A tryptophan set in a loop, among methionines, phenylalanines and glutamates, marks the site that a nanobody addresses on this VOC domain-containing protein.

The target sequence is MKFICPLIVVDDIEASKKFYTKILGQEITMDFGANVTFAESFAIQSKSSWTGFVDKPASDIRYQGNDAELYFEEEEFDVFVERLKTYEVKYVHPVIEHAWGQRVVRFYDPDMHIIEVGESMMNVCRRFHAEGMTVEEIVTRTMFPKEVVTMFLEEE

The starting binder is QVQLVESGGGVVQAGGSLRLSCAASGSISHSVFLAWYRQAPGNVRRLVAAISSRRGKKNYEDSVRGRFTISRDNAENTVSLQMNSLKPEDTAIYYCNVIRLFPHYGGYSESWGQGTQVTVSS

Structure prediction before any mutation:
Amino acid sequence: MKFICPLIVVDDIEASKKFYTKILGQEITMDFGANVTFAESFAIQSKSSWTGFVDKPASDIRYQGNDAELYFEEEEFDVFVERLKTYEVKYVHPVIEHAWGQRVVRFYDPDMHIIEVGESMMNVCRRFHAEGMTVEEIVTRTMFPKEVVTMFLEEE
Amino acid sequence: QVQLVESGGGVVQAGGSLRLSCAASGSISHSVFLAWYRQAPGNVRRLVAAISSRRGKKNYEDSVRGRFTISRDNAENTVSLQMNSLKPEDTAIYYCNVIRLFPHYGGYSESWGQGTQVTVSS
């Protein structure tokens, strides 16, 4: 058995296409109208077509369960966070920082699916270095191998 | 955890070439660090070459720069080391290393091969 694609159900395909392309920068890689695939990795399906596929009434399709998420990684986390403020999205929580230094933010898509955007660990290492931390201090804080931390600080 | 198996080692004359291969038991497409290390008798294991997953940037130990080339094949789940202009000083056990980060959980996985012997005779 091979995993191919997670799918989420949306009320308005065009609103969701705008959300995932404009806010999350995802490329549409296939568009069948009622089904749209992004980044060759995940898809949205119209609610109206979904009722036929699962043989369930529209009232059985429920949102805001808070029991699943789509996770994205951002190389320019501060730029993204400032840009996100220009949209009227509903936050699950504000930006938080994990003990190992990664910053994350969670917010809802148009149909109240949870979206998480996490700071890339390369950006975490570069941010800590710009704050004056040594390689050894970054290794201690992130608990990542020294070779990985060194590589992240040397990439352009 | 991915299992790694090295191959392609052997005995070669100085100035010769070898290609080492590292076969992974699973996907390496999400690995952030893929590397070859070597250990000469009585010495510590040292980095020879590494490749990052993000931009494919390659780093080499100074003594092998221009002679060795690291590469990856995500479709075949392999990491390779092309070794040209081999010198007796290159004699060592060569180890493949792969690291994947799990930022959401604050951890990583690290896998090592069992090693392959390279012997360069003068």
């Amino acid at each position: 058995m091979k995993f191919i694609c997670p799918l989420i159900v949306v009320d308005d395909i065009e609103a969701s296409k705008k959300f995932y392309t404009k806010i999350l920068g995802q490329e549409i890689t296939m568009d069948f109208g009622a089904n749209v695939t992004f980044a060759e990795s995940f898809a949205i399906q119209s609610k109206s077509s979904w009722t036929g596929f699962v043989d369930k009434p529209a009232s059985d399709i429920r949102y805001q369960g808070n029991d699943a998420e789509l996770y994205f990684e951002e190389e320019e986390f501060d730029v993204f966070v400032e840009r996100l403020k220009t949209y009227e999205v509903k936050y699950v929580h504000p930006v938080i920082e994990h003990a190992w230094g990664q910053r994350v933010v969670r917010f809802y898509d148009p149909d109240m699916h949870i979206i998480e955007v996490g700071e890339s660990m390369m950006n975490v290492c570069r941010r800590f270095h710009a704050e004056g931390m040594t390689v050894e201090e970054i290794v201690t804080r992130t608990m990542f191998p020294k070779e990985v931390v060194t590589m992240f600080l040397e990439e352009e | 955890q991915v299992q790694l198996v090295e191959s392609g080692g052997g005995v070669v004359q100085a100035g010769g070439s070898l290609r080492l291969s590292c076969a992974a038991s699973g996907s390496i497409s999400h690995s952030v660090f893929l590397a070859w290390y070597r250990q000469a008798p009585g010495n510590v294991r040292r980095l020879v070459a590494a490749i990052s997953s993000r931009r494919g940037k390659k780093n080499y130990e100074d003594s092998v720069r221009g002679r060795f080339t690291i590469s990856r094949d995500n479709a075949e789940n392999t990491v390779s080391l092309q070794m040209n202009s081999l010198k007796p000083e290159d004699t060592a056990i060569y180890y493949c290393n792969v690291i994947r980060l799990f930022p959401h959980y604050g951890g990583y996985s690290e896998s090592w091969g069992q090693g392959t012997q390279v012997t360069v005779s003068s």

Every structure and verdict here is computed, and none is measured. Each round mutates the best binder so far, called the template. Mutated residues belong to the binder and their contact partners to the target. Numbering is sequential, without an antibody scheme.

Does R55H+P103E+H104R improve binding? Binder R55 hydrogen-bonds to the target's E156 backbone, H104 bonds to E116, and P103 rests on M121 while its backbone bonds to W100.

No, predicted binding is worse. H55 meets M122, and R104 touches Y71 and forms salt bridges with E69 and E116. However, E103 sits near target E73, and repulsion may outweigh those gains.

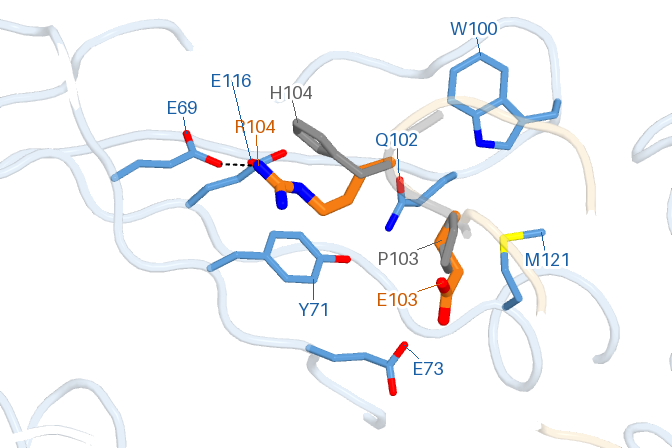
H104R and P103E near target E69, E73 and E116, with old side chains gray, new ones orange and the target blue. Dashes in these pictures mark polar contacts in a single prediction; the text counts only contacts that most of the models share.

Does S52N+G107R raise, lower or preserve binding? Binder S52 touches M151 and hydrogen-bonds to E155, while G107 grazes F144.

It raises predicted binding and becomes the template. N52 keeps only M151, and R107 remains peripheral. The benefit may be indirect: binder R54 reaches F152, and N59 replaces K57 in bonding to E154.

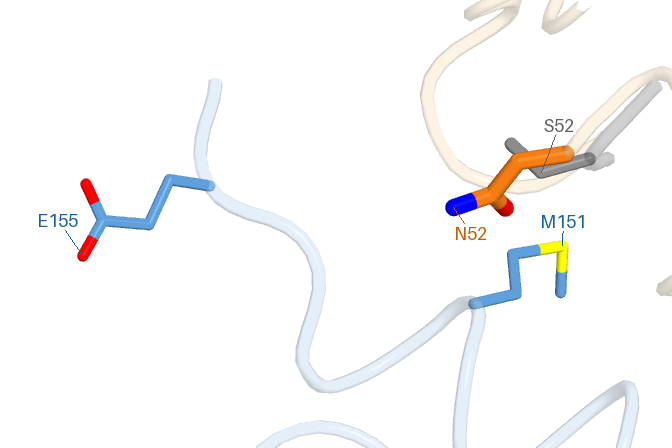
S52N beside target M151 and E155.

Does Y105K+Y108H gain or lose affinity? In the binder's CDR3 loop, Y105 skims W100 and Y108 lies against F144 and P145.

It loses much of its predicted affinity. K105 still skims W100, while H108 bonds to the M143 backbone but leaves F144. A polar bond may poorly replace aromatic packing.

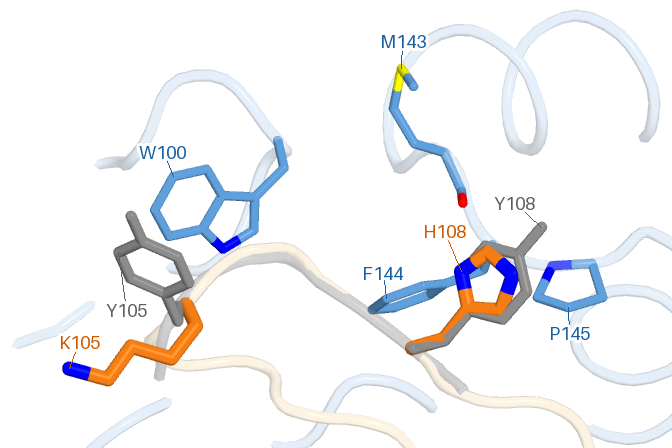
Y108H and Y105K near target W100, M143, F144 and P145.

Is binding better with F33Y+P103T? Binder F33, in CDR1, covers E147, V148 and M151, and P103 engages W100 and M121.

No, it is predicted to be far worse. The variant cannot be placed reliably, so contacts offer no explanation.

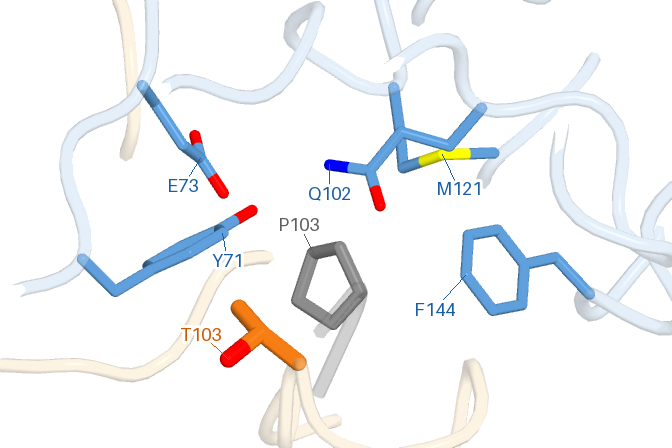
P103T, overlaid on the template's pose, near target E73 and M121.

What does N52S+K57V+Y105I do to binding? Binder N52 touches M151, K57 bonds to the E155 backbone, and Y105 skims W100.

It raises modelled binding, and all three mutations are kept. S52 recovers its bond to E155, V57 leans on that same glutamate, and I105 stays marginal. Since serine returns here, the earlier gain may owe little to asparagine.

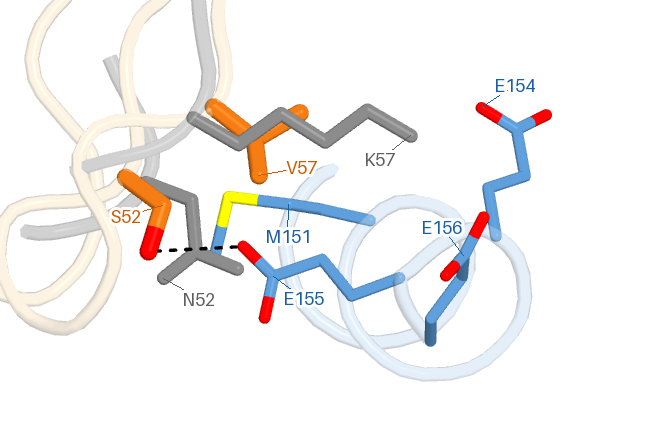
N52S and K57V near target M151 and E155.

Is affinity gained or lost with V32P+Y108V? Binder V32 touches V148, and Y108 covers F144 and P145.

Computed affinity falls. P32 shifts to F152, while V108 keeps both partners. Valine may cover them less fully, or proline may strain CDR1.

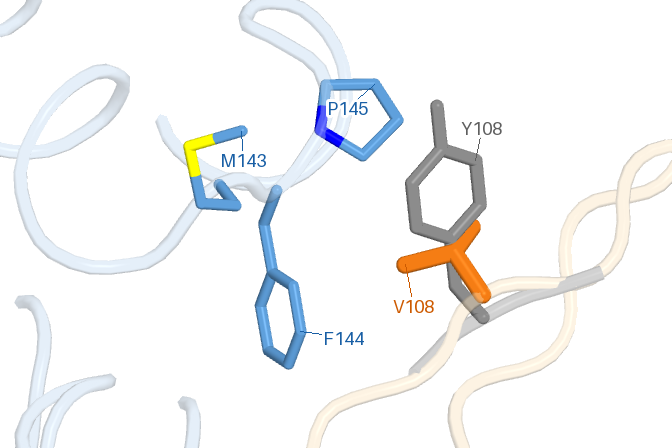
Y108V beside target F144 and P145.

Does L101V+H104L strengthen binding? Binder L101 nestles among M121, F144, V148 and F152, and H104 now rests on Y71.

No, predicted binding drops sharply. L104 retains Y71, but V101 reaches only F144, suggesting that valine is too short for this hydrophobic pocket.

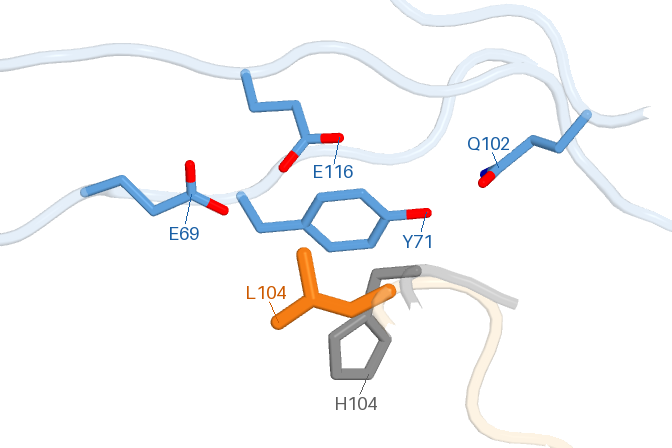
H104L near target Y71 and E116.

Is binding raised, lowered or preserved by L101V+G106P+Y108H? Binder L101 fills that pocket, G106 brushes W100 and F144, and Y108 covers F144 and P145.

It is greatly lowered in the prediction, with no trustworthy placement. L101V and Y108H both appear in earlier losses, but their effects cannot be separated from the proline's.

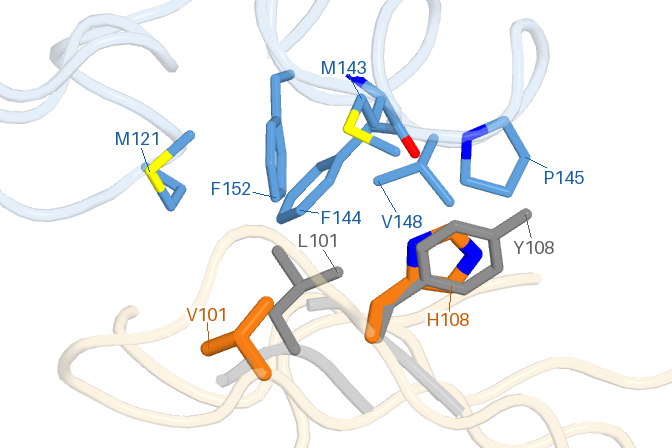
Y108H and L101V near target M121, F144, P145 and F152.

How does V32T+Y108A compare with the template in affinity? Binder V32 meets V148, and Y108 meets F144 and P145.

It loses predicted affinity. T32 moves to F152, A108 holds only P145, and binder E110 nears the like-charged E147. Losing the ring against F144 plausibly contributes.

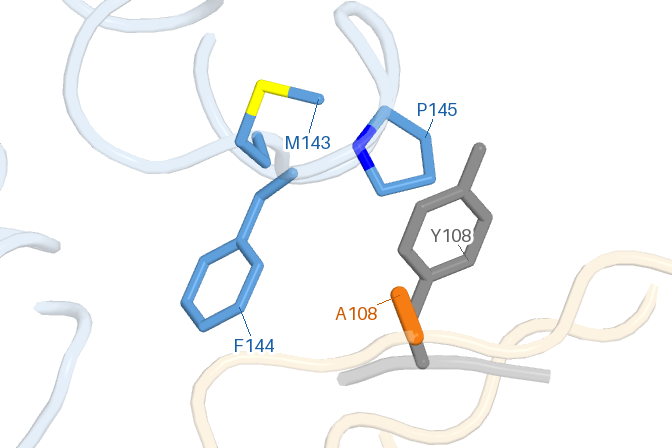
Y108A beside target F144 and P145.

Does S31I+G56D+N59L help binding? None of these binder positions has a steady target contact in the template.

Yes, predicted binding rises, making this the template. I31 remains free and D56 grazes E156, while L59 settles against M151 and E154. Binder R55 gains M122 and a salt bridge with E156. These CDR2 contacts probably outweigh the lost bond from S52 to E155.

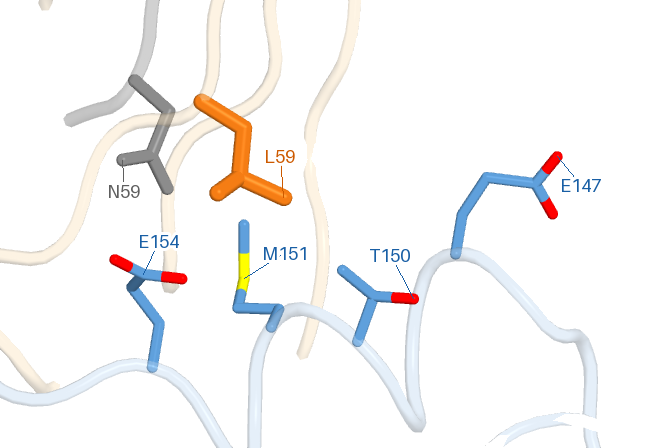
N59L beside target M151 and E154.

Does S52F+R54K+R55Q raise, lower or preserve binding? Binder S52 touches M151, R54 has no steady partner, and R55 contacts M122 and pairs with E156, close to target R126.

It lowers computed binding steeply. F52 spreads over M122, M151, F152 and E155, and K54 pairs with E75, but Q55 only brushes the target. Losing the arginine's contacts may cost more than the additions repay.

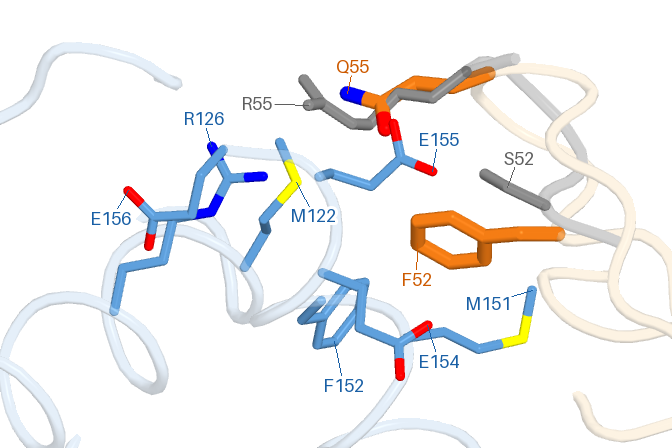
R55Q and S52F near target M122, M151 and E156.

Does F33L+R54G+Y108W gain or lose affinity? Binder F33 covers E147, V148 and M151, R54 is unengaged, and Y108 covers F144 and P145.

Neither: predicted affinity is about the same, and the template stays. G54 is unengaged too, L33 and W108 keep the old partners, and W108 adds a bond to the M143 backbone. Both packing sites seem to tolerate another sizeable hydrophobic residue.

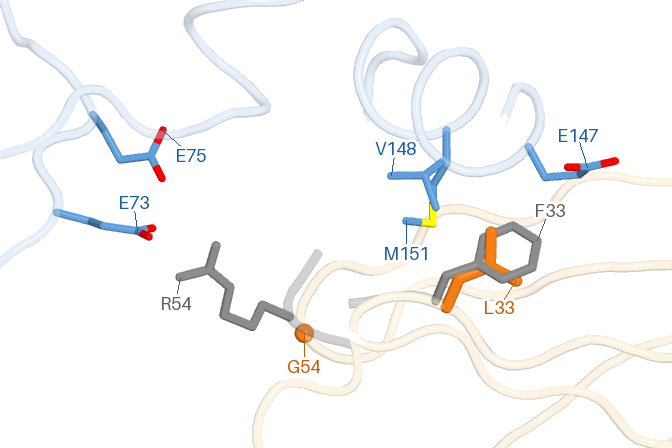
F33L and R54G near target E75, E147, V148 and M151.

Does A50F+H104V bind better? Binder A50 scarcely reaches M151, and H104 rests on Y71.

No, modelled binding is much worse. V104 keeps Y71, while F50 presses onto E147, V148 and M151. Binder F33 loses E147 and S52 loses M151, which suggests crowding, though removing histidine may also matter.

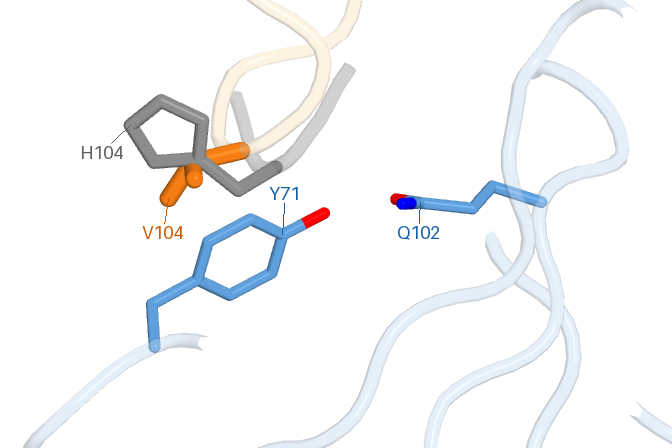
H104V beside target Y71 and Q102.

Which way, if any, does R55E+P103Q+R107I move binding? Binder R55 engages M122 and E156, P103 holds W100 and M121, and R107 grazes F144.

Predicted binding falls a long way, although Q103 adds hydrogen bonds to E73 and the target backbone and I107 still grazes F144. E55 gives up the salt bridge and approaches target E75, making charge reversal a likely cause.

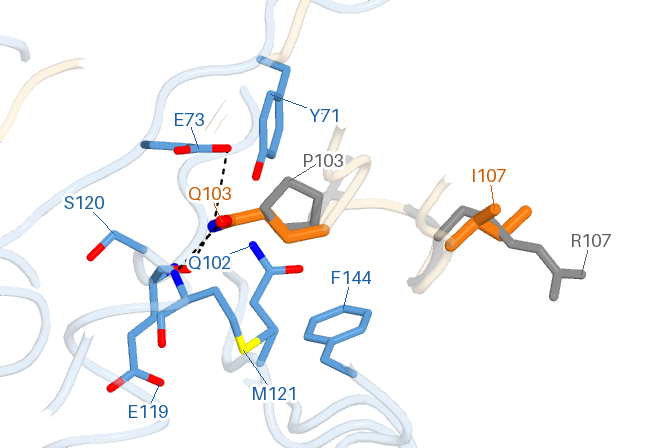
P103Q and R107I near target E73, E119, M121 and F144.

Is affinity gained or lost with F33D+D56E+L59E? Binder F33 covers E147, V148 and M151, D56 skims E156, and L59 contacts M151 and E154.

Much predicted affinity is lost. D33, E56 and E59 lie near target E147, E155 and E154 respectively, apparently trading hydrophobic packing for repulsion.

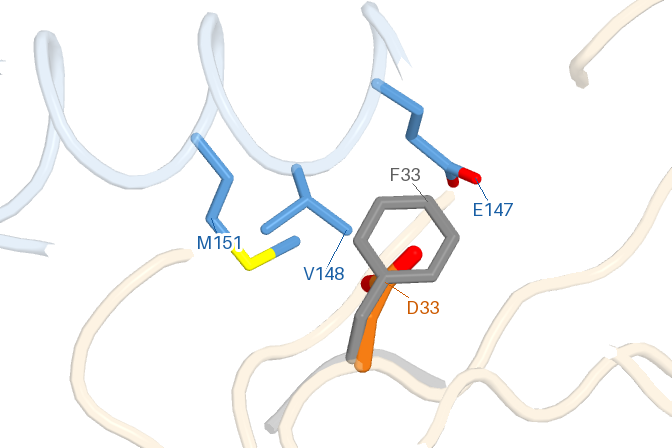
F33D beside target E147, V148 and M151.

Does I99M+H104S+G106F improve binding? Binder I99 touches P145 and V148, H104 meets Y71, and G106 brushes W100 and F144.

No, binding is expected to be far weaker. No dependable pose emerges, leaving the cause unresolved.

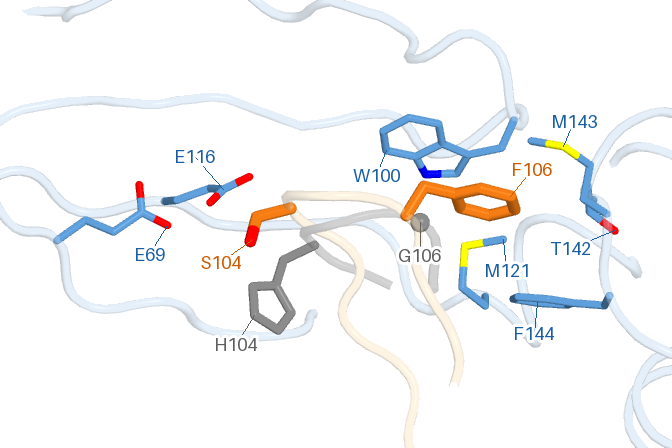
G106F and H104S near target W100, E116 and F144.

Is binding raised, lowered or preserved by L59E+R107D+Y108R? Binder L59 contacts M151 and E154, R107 grazes F144, and Y108 covers F144 and P145.

It is sharply lowered in the model. E59 leaves M151 and sits against E154, D107 has no steady contact, and R108 keeps P145 and bonds to the M143 backbone but loses F144. Repulsion and lost packing probably combine.

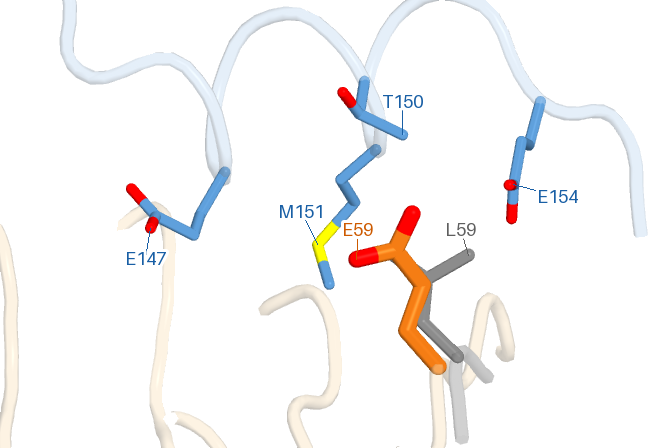
L59E beside target M151 and E154.

Does A50G+L101I gain or lose affinity? Binder A50 scarcely reaches M151, while L101 now contacts M121, F144 and F152.

It gains predicted affinity and is kept. G50 has no steady contact, and I101 retains the leucine's partners. Binder Y37 bonds to E147, L59 reaches T150, and V32 shifts from F152 to V148, suggesting a resettled interface that neither mutation alone can claim.

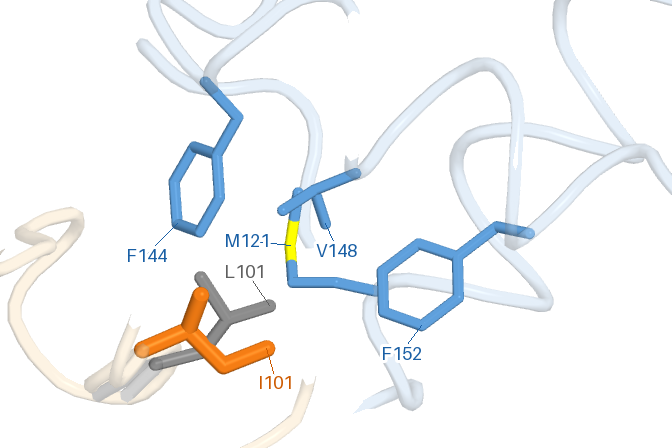
L101I among target M121, F144, V148 and F152.

The best design carries S31I+A50G+G56D+K57V+N59L+L101I+Y105I+G107R. Its interface is confidently modelled, and it is predicted to bind far better than the start.

Its sequence is QVQLVESGGGVVQAGGSLRLSCAASGSISHIVFLAWYRQAPGNVRRLVAGISSRRDVKLYEDSVRGRFTISRDNAENTVSLQMNSLKPEDTAIYYCNVIRIFPHIGRYSESWGQGTQVTVSS

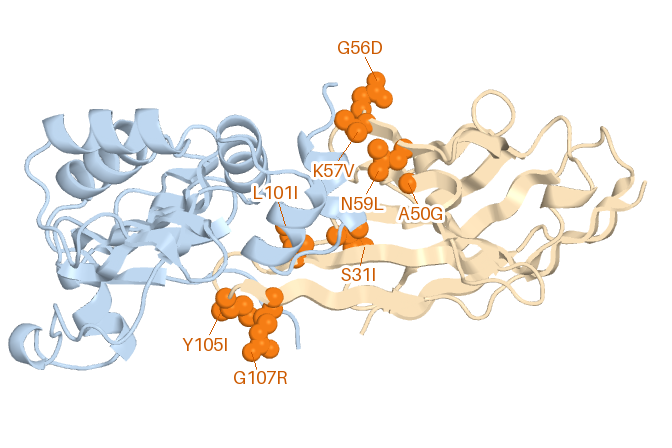
The final complex, with the target pale blue, the binder pale orange and side chains that differ from the start as orange spheres.

What does this target want from a binder? The predictions favor hydrophobic coverage with a few polar anchors, though grouped mutations make individual preferences tentative. In CDR3, they favor isoleucine or leucine at 101 against target M121, F144 and F152, and tyrosine or tryptophan at 108 over F144 and P145, with binder I99, P103 and H104 retained. Around target M151, they favor phenylalanine or leucine at binder position 33, valine at 57, leucine at 59 and small residues at 50 and 52. Binder R55 and framework Y37 supply polar partners for target E156 and E147.

They disfavor acidic residues at binder positions 33, 55, 59 and 103, which face target glutamates, along with bulk at 50 and shortened side chains at 101 or 108.